The starting design is a nanobody set against a glutaredoxin domain-containing protein from Pentapetalae. All structures and binding effects here are computed, not measured.

Target: MQTPTPTKVHELVAENTVIVFGQRGCCMCYVMKLLLLGLGVNPAIFGLDDGDVEDVSNELLKISGESSVELPVVFVGGKLFGGLERLMAMHITGELVPILKEAKALWL

Starting nanobody: QVQLVESGGGLVQAGGSLRLSCAASGFTETPASMRWYRQAPGKEREWVAAINVILGSTYYADSVKGRFTISRDNAKNTVYLQMNSLKPEDTAVYYCNVIAADPGLDTNNYWGQGTQVTVSA

Folding the sequences together gives this model.
């Protein structure tokens, strides 16, 4: 088990086309993984222990430029995309697959 | 223990139809994606169709859009490929593929043995 440094968090976001950050054991992370796998995306998953949530969340805010973040969240192409509700909303509108293709995240 | 058993392949004339089935059993994980691939002799295996188990949405390679339909029987963990307006270019071994994940977030990729589809001119 590894406590992530600010540099490690930055590397994870930069090096993974699609990455999910969430609390370890969170059922929403599992649902997000299943949803993305079903779209043909195999996301990286970074599970946070309770003691790391504040530090990692602060680093994710710095990277994204957002004022707040609620876990679990997904980054696509190095940019904060959102959580499960955002993924589902963008899928329903037909916008999600084009965004994933633009980021070269689809294995198709 | 996971088993994928394809059936429904055979010989058919161009313009004809076939329905492939893939019966999936033995999963302790949740399937996320159920897919069909095909491989013609001397070619790389190519993706044909997929169904997202969570959303129920379906996706197709451009070469088969409008002719093939993927569907799923939720009660039986069975996925189907209805192939209409078949062309000689559709001749291949067709493989069922299931991507599954467990709550520990491990991902597993399962393949069937394949079923031959031959489309004569």
């Amino acid at each position: 088990m590894q406590t992530p440094t600010p540099t490690k968090v930055h590397e994870l976001v930069a090096e993974n086309t699609v990455i999910v950050f969430g609390q370890r054991g969170c059922c929403m992370c599992y649902v997000m993984k299943l949803l993305l796998l079903g779209l043909g995306v195999n996301p990286a998953i970074f599970g946070l222990d309770d003691g790391d949530v504040e530090d990692v969340s602060n680093e994710l805010l710095k990277i994204s430029g957002e004022s707040s973040v609620e876990l679990p969240v997904v980054f696509v192409g190095g940019k904060l995309f959102g959580g499960l509700e955002r993924l589902m909303a963008m899928h329903i509108t037909g916008e999600l697959v084009p965004i994933l293709k633009e980021a070269k995240a689809l294995w198709l | 223990q996971v088993q994928l058993v394809e059936s429904g392949g055979g010989l058919v004339q161009a313009g004809g139809s076939l329905r492939l089935s893939c019966a999936a059993s033995g999963f302790t994980e949740t399937p996320a994606s159920m897919r069909w691939y095909r491989q013609a002799p001397g070619k790389e295996r190519e993706w044909v169709a997929a169904i997202n188990v969570i959303l129920g949405s379906t996706y197709y390679a451009d070469s088969v859009k409008g002719r093939f339909t993927i569907s799923r029987d939720n009660a039986k963990n069975t996925v189907y490929l209805q192939m209409n307006s078949l062309k000689p270019e559709d001749t291949a071994v067709y493989y069922c593929n299931v991507i599954a994940a467990d709550p520990g977030l491990d991902t597993n990729n399962y393949w069937g043995q394949g079923t031959q589809v031959t489309v004569s001119a």

Numbering runs sequentially along each chain, and residues are the nanobody's unless marked as the target's. CDR1 and CDR3 lie along the target helix bearing Tyr30, Lys33, Leu34 and Leu37. CDR2 reaches target Leu35, Met88 and His91, while framework Trp47 rests on the target's tail.

## Variant 1

Ala32 touches target Leu34 and Leu37, and Asp102 grazes target Tyr30. What does leucine in place of each do?

Prediction: The effect is strongly negative, with no reliable pose. Leu32 may crowd the helix, though losing Asp102 could also matter.

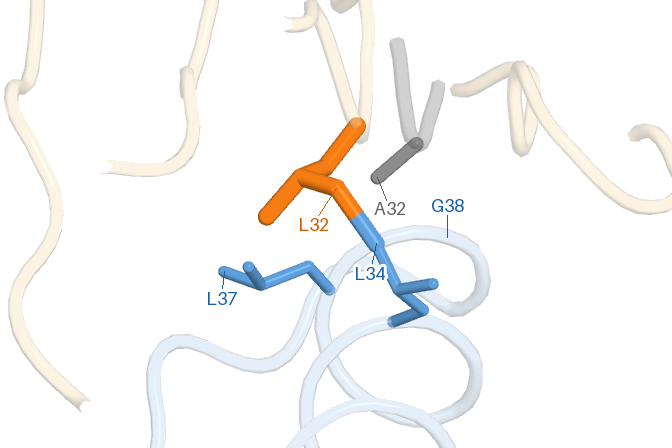
Leucine in place of Ala32 near target Leu34 and Leu37, with old side chains gray, new ones orange and target residues blue. Each close-up shows one of several predicted models, with close polar atoms joined by dashes; the discussion ignores those that don't recur across predictions.

## Variant 2

Leu55 meets target Leu35, Met88 and His91; Pro31 and Val53 make no steady contact. How does the design fare with isoleucine in place of Pro31, alanine in place of Val53 and phenylalanine in place of Leu55?

Prediction: Negative, and the binding pose is uncertain. A rigid ring may fit poorly where leucine sits.

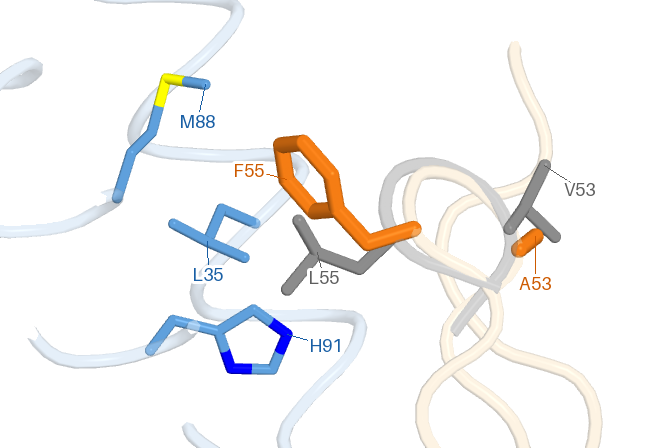
Phe55 and Ala53, with target Leu35, Met88 and His91.

## Variant 3

Ala101 hydrogen-bonds through its backbone to target Tyr30, against which Pro103 rests. What follows from tryptophan in place of Ala101 and valine in place of Pro103?

Prediction: A large negative effect, leaving no trustworthy pose. Added bulk or the loss of proline's stiffness could disturb CDR3.

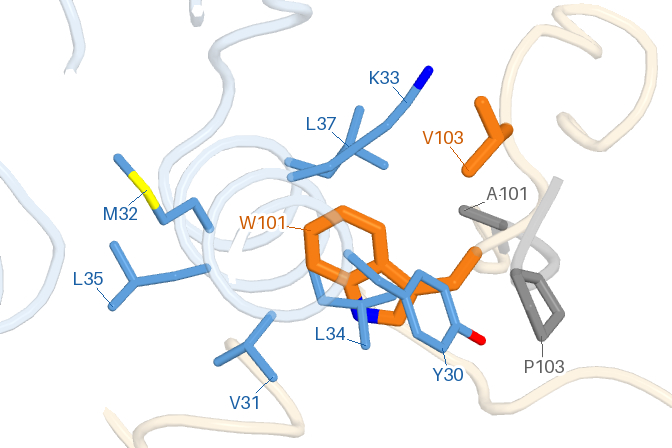
Trp101 and Val103, overlaid on the earlier design's pose, near target Tyr30, Lys33 and Leu34.

## Variant 4

Thr30 hydrogen-bonds to target Tyr30 and touches target Leu34. Asn52 bonds to the target's Leu35 backbone and touches its Gly38, while Tyr59 contacts target Leu39. What about isoleucine in place of Thr30, histidine in place of Asn52 and leucine in place of Tyr59?

Prediction: The effect is positive, making this the running best. Ile30 lies against target Tyr30 and Leu34. His52 keeps the hydrogen bond and adds packing with target Leu35 and Leu39, while Leu59 only skims the surface. Fuller coverage of this nonpolar patch may explain the gain, but no substitution earns individual credit.

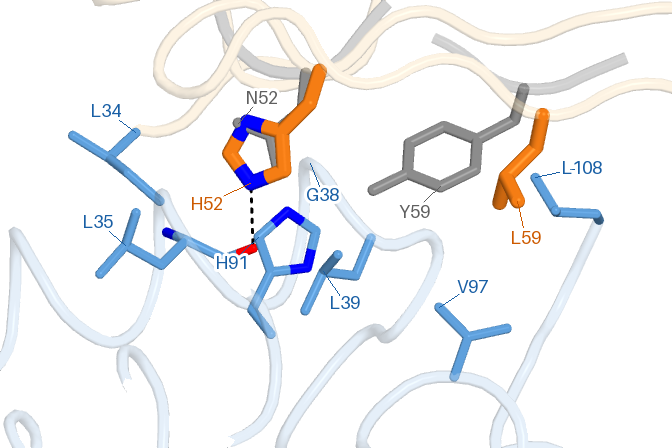
His52 and Leu59, with target Leu35, Gly38, Leu39 and Leu108.

## Variant 5

Neither Pro31 nor Val53 steadily touches the target. What happens with just isoleucine in place of Pro31 and alanine in place of Val53?

Prediction: Positive, and both substitutions join the running best. Neither gains a contact, so the interface offers no explanation. The result casts suspicion on Phe55 in variant 2, although the background differs.

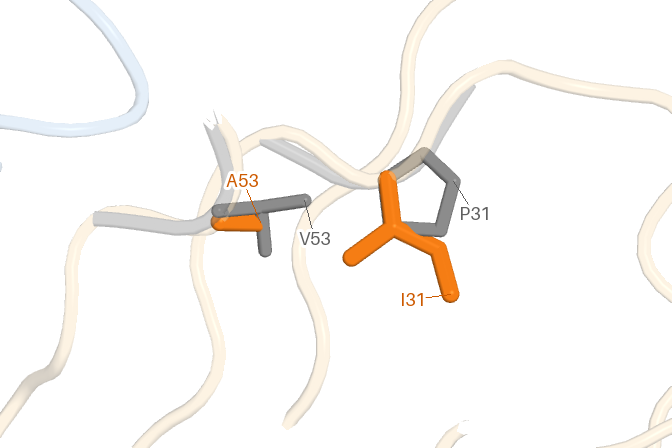
Ile31 and Ala53, with no target residue close enough to draw.

## Variant 6

Ser57 hydrogen-bonds to target His91, and Asn109 has no steady partner. What comes of arginine in place of Ser57 and tyrosine in place of Asn109?

Prediction: The pair has a negative effect. Arg57 packs against target His91 and bonds to its backbone, and Tyr109 bonds to target Asn42. However, Leu55 loses target Met88, a loss the new contacts may not offset.

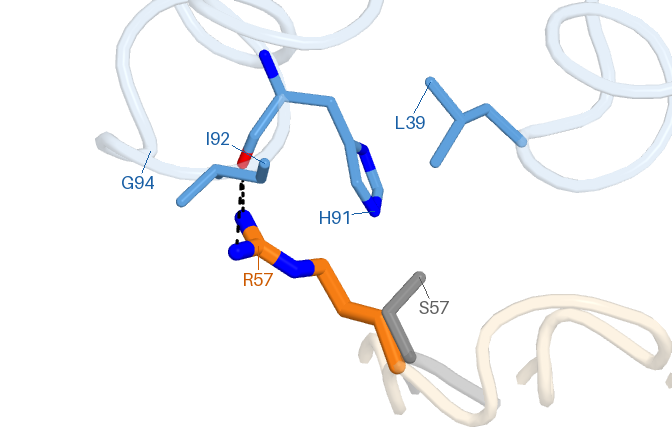
Arg57 near target His91 and Ile92.

## Variant 7

Ile54 touches target Leu34, while Leu55 meets target Leu35, Met88 and His91. How do valine in place of Ile54 and isoleucine in place of Leu55 perform?

Prediction: Their effect is negative. Val54 loses steady contact, and Ile55 keeps only target His91. These side chains, branching close to the backbone, probably lack the reach needed.

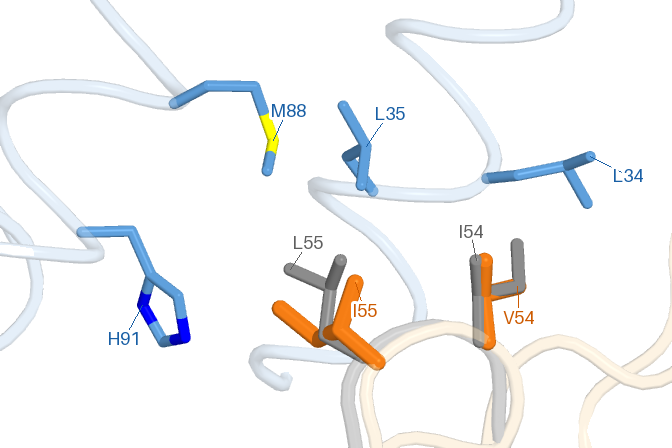
Val54 and Ile55, with target Leu34, Leu35, Met88 and His91.

## Variant 8

Ile99 and Thr107 touch target Leu37, Thr107 also hydrogen-bonds to target Lys33, and Asp102 brushes target Tyr30. What results from tyrosine in place of Ile99, glutamate in place of Asp102 and arginine in place of Thr107?

Prediction: Strongly negative, with no dependable pose. Tyr99 may be too bulky, and Arg107 could repel the target's lysine.

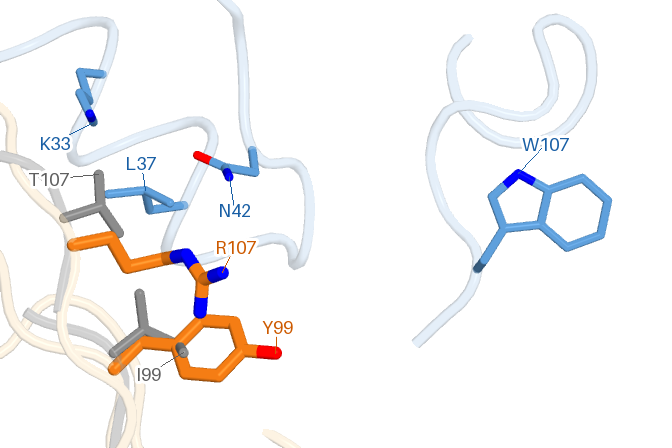
Arg107 and Tyr99, with target Lys33, Leu37 and Asn42.

## Variant 9

Ile30 contacts target Tyr30 and Leu34, and Ala32 target Leu34 and Leu37. Arg35 now bonds to the target's Trp107 backbone and touches its Leu108. What about methionine in place of Ile30, tryptophan in place of Ala32 and aspartate in place of Arg35?

Prediction: The effect is heavily negative, and no convincing pose emerges. As in variant 1, position 32 may lack room, though reversing the charge at 35 is also suspect.

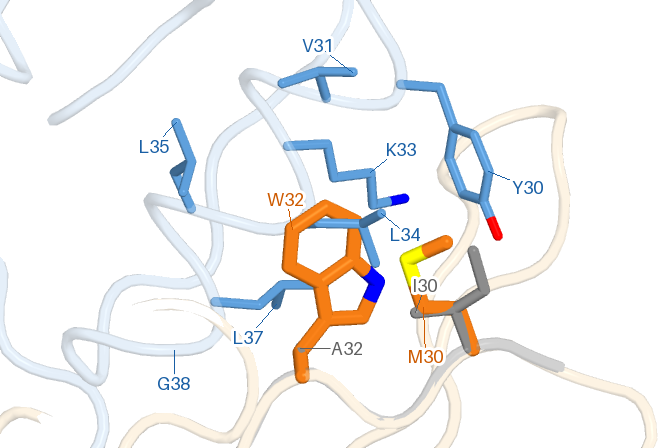
Trp32 and Met30, overlaid on the earlier design's pose, near target Tyr30, Leu34 and Leu37.

## Variant 10

Arg35 holds the target's tail, and Pro103 rests on target Tyr30. What do tyrosine in place of Arg35 and phenylalanine in place of Pro103 do?

Prediction: They have a large negative effect. Phe103 still meets target Tyr30, and Tyr35 lies against target Trp107 and Leu108 without arginine's hydrogen bond. Packing may be a poor replacement for that bond.

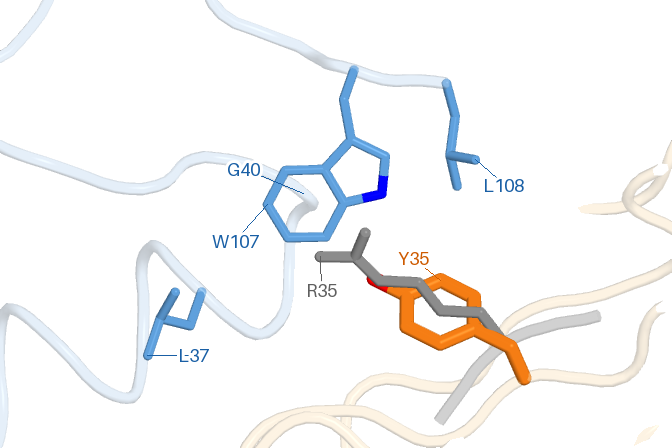
Tyr35 near target Trp107 and Leu108.

## Variant 11

Pro103 and Leu105 touch target Tyr30; Leu105 also packs against target Lys33 and Ile45. What follows from leucine in place of Pro103 and tyrosine in place of Leu105?

Prediction: A negative effect. Leu103 keeps its contact. Tyr105 retains a backbone bond to target Lys33 but packs only against target Ile45, suggesting leucine fills this hollow better.

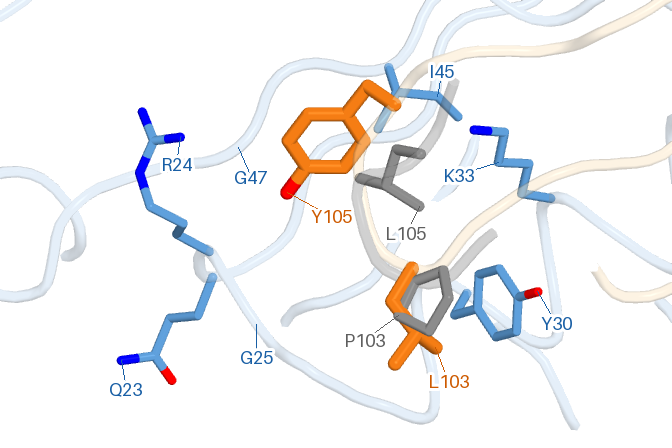
Tyr105 and Leu103, with target Tyr30, Lys33 and Ile45.

## Variant 12

Asp102 grazes target Tyr30, and Asn108 lacks steady contact. How do serine in place of Asp102 and tyrosine in place of Asn108 fare?

Prediction: The effect is positive, and the running best takes both. Ser102 remains marginal and Tyr108 finds no steady partner, so contacts do not account for the gain.

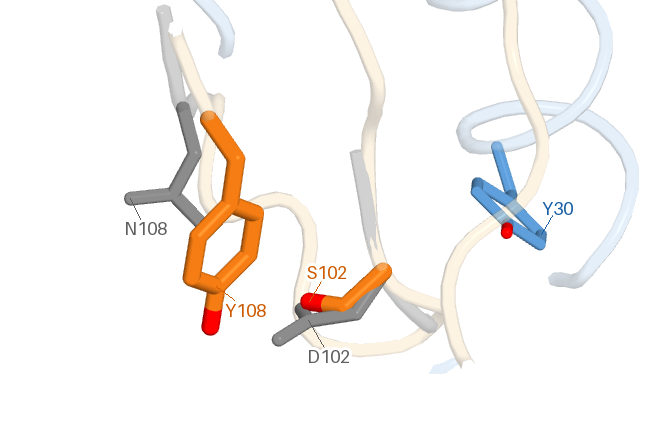
Ser102 and Tyr108, with target Tyr30.

## Variant 13

Ile99 leans on target Leu37, while Ser102 skims target Tyr30. What happens with glycine in place of Ile99 and alanine in place of Ser102?

Prediction: Sharply negative, without a reliable pose. Glycine is the likelier cause, since it removes a nonpolar side chain and may loosen the loop.

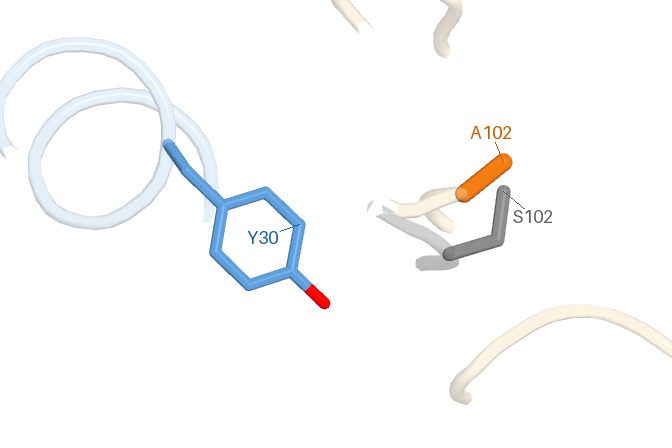
Ala102 near target Tyr30.

## Variant 14

Arg35 bonds to the target's Trp107 backbone, and Pro103 meets target Tyr30. What about valine in place of Arg35 and leucine in place of Pro103?

Prediction: The negative effect is large. Leu103 keeps its contact, but Val35 touches only target Leu108, and Leu55 loses target Met88. Variant 11 also carries Leu103 and suffers less, hinting that arginine's bond matters.

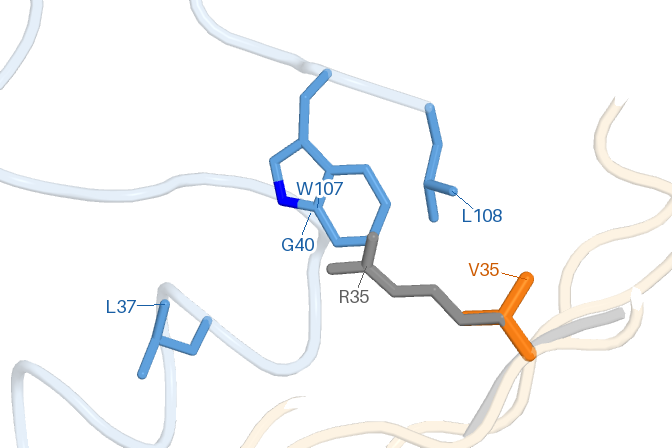
Val35 near target Trp107 and Leu108.

## Variant 15

Ile30, Pro103 and Leu105 all touch target Tyr30, with Leu105 also reaching target Cys29, Lys33 and Ile45. What results from threonine in place of Ile30, isoleucine in place of Pro103 and glycine in place of Leu105?

Prediction: Together they are negative. Thr30 regains its hydrogen bond and Ile103 stays in contact, but Gly105 keeps only the backbone bond to target Lys33. Emptying leucine's hollow is a plausible cost.

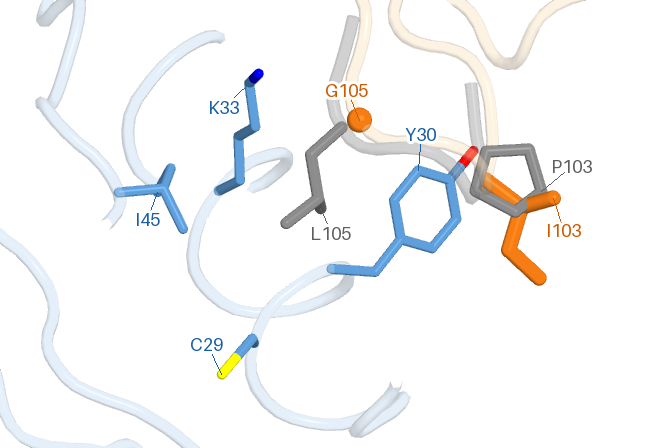
Gly105 and Ile103, with target Cys29, Tyr30, Lys33 and Ile45.

## Variant 16

Ile30 contacts target Tyr30 and Leu34, while Leu59 brushes target Leu39, Val97 and Leu108. What do leucine in place of Ile30 and threonine in place of Leu59 do?

Prediction: Their effect is negative. Leu30 keeps both contacts and adds a backbone hydrogen bond to target Tyr30, while Thr59 grazes only target Leu108. Reduced nonpolar coverage may contribute, but the cause is unclear.

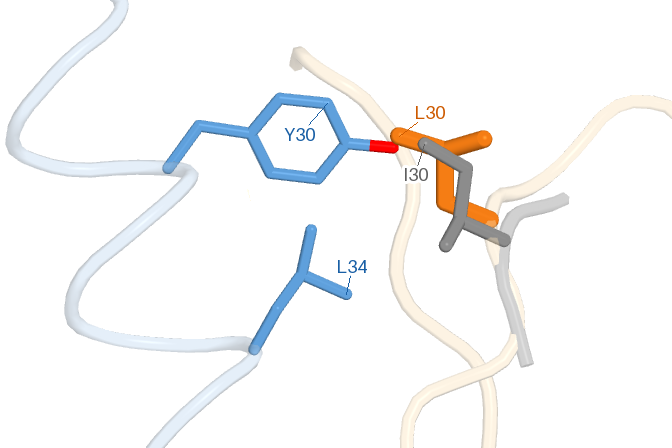
Leu30 beside target Tyr30 and Leu34.

## What the target favors

Variant 12 is the best overall, carrying Ile30, Ile31, His52, Ala53, Leu59, Ser102 and Tyr108. Its predicted binding is far better than the starting design's, with a moderately confident interface.

Final nanobody: QVQLVESGGGLVQAGGSLRLSCAASGFTEIIASMRWYRQAPGKEREWVAAIHAILGSTLYADSVKGRFTISRDNAKNTVYLQMNSLKPEDTAVYYCNVIAASPGLDTYNYWGQGTQVTVSA

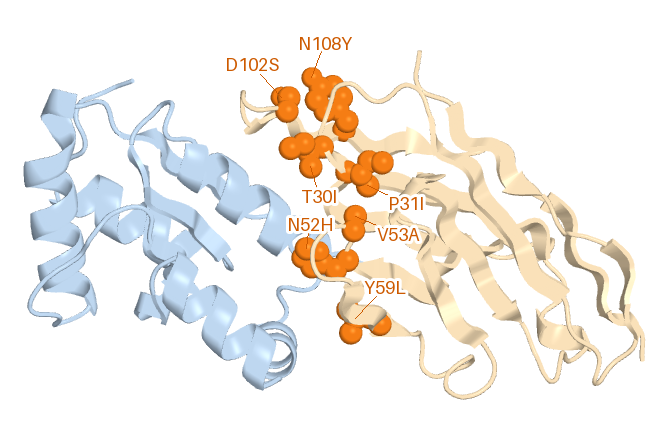
The whole final complex, target pale blue and nanobody pale orange, with changed side chains as orange spheres.

The predictions favor close nonpolar packing along the target helix from Tyr30 to Leu37, supplied by Ile30, a small Ala32, Ile54, Ile99 and Pro103. Leucine suits position 55, against target Leu35, Met88 and His91, and position 105, against target Cys29, Tyr30, Lys33 and Ile45.

Hydrogen bonds complete the favored arrangement: Arg35 and His52 reach the target's backbone, Thr107 and the Leu105 backbone hold target Lys33, and the Ala101 backbone meets target Tyr30.

The predictions disfavor bulk at 32 and 101, aromatic rings at 55, 99 and 105, glycine at 99 or 105, and replacing Arg35 or Pro103. Because every variant combines substitutions, these preferences remain inferences.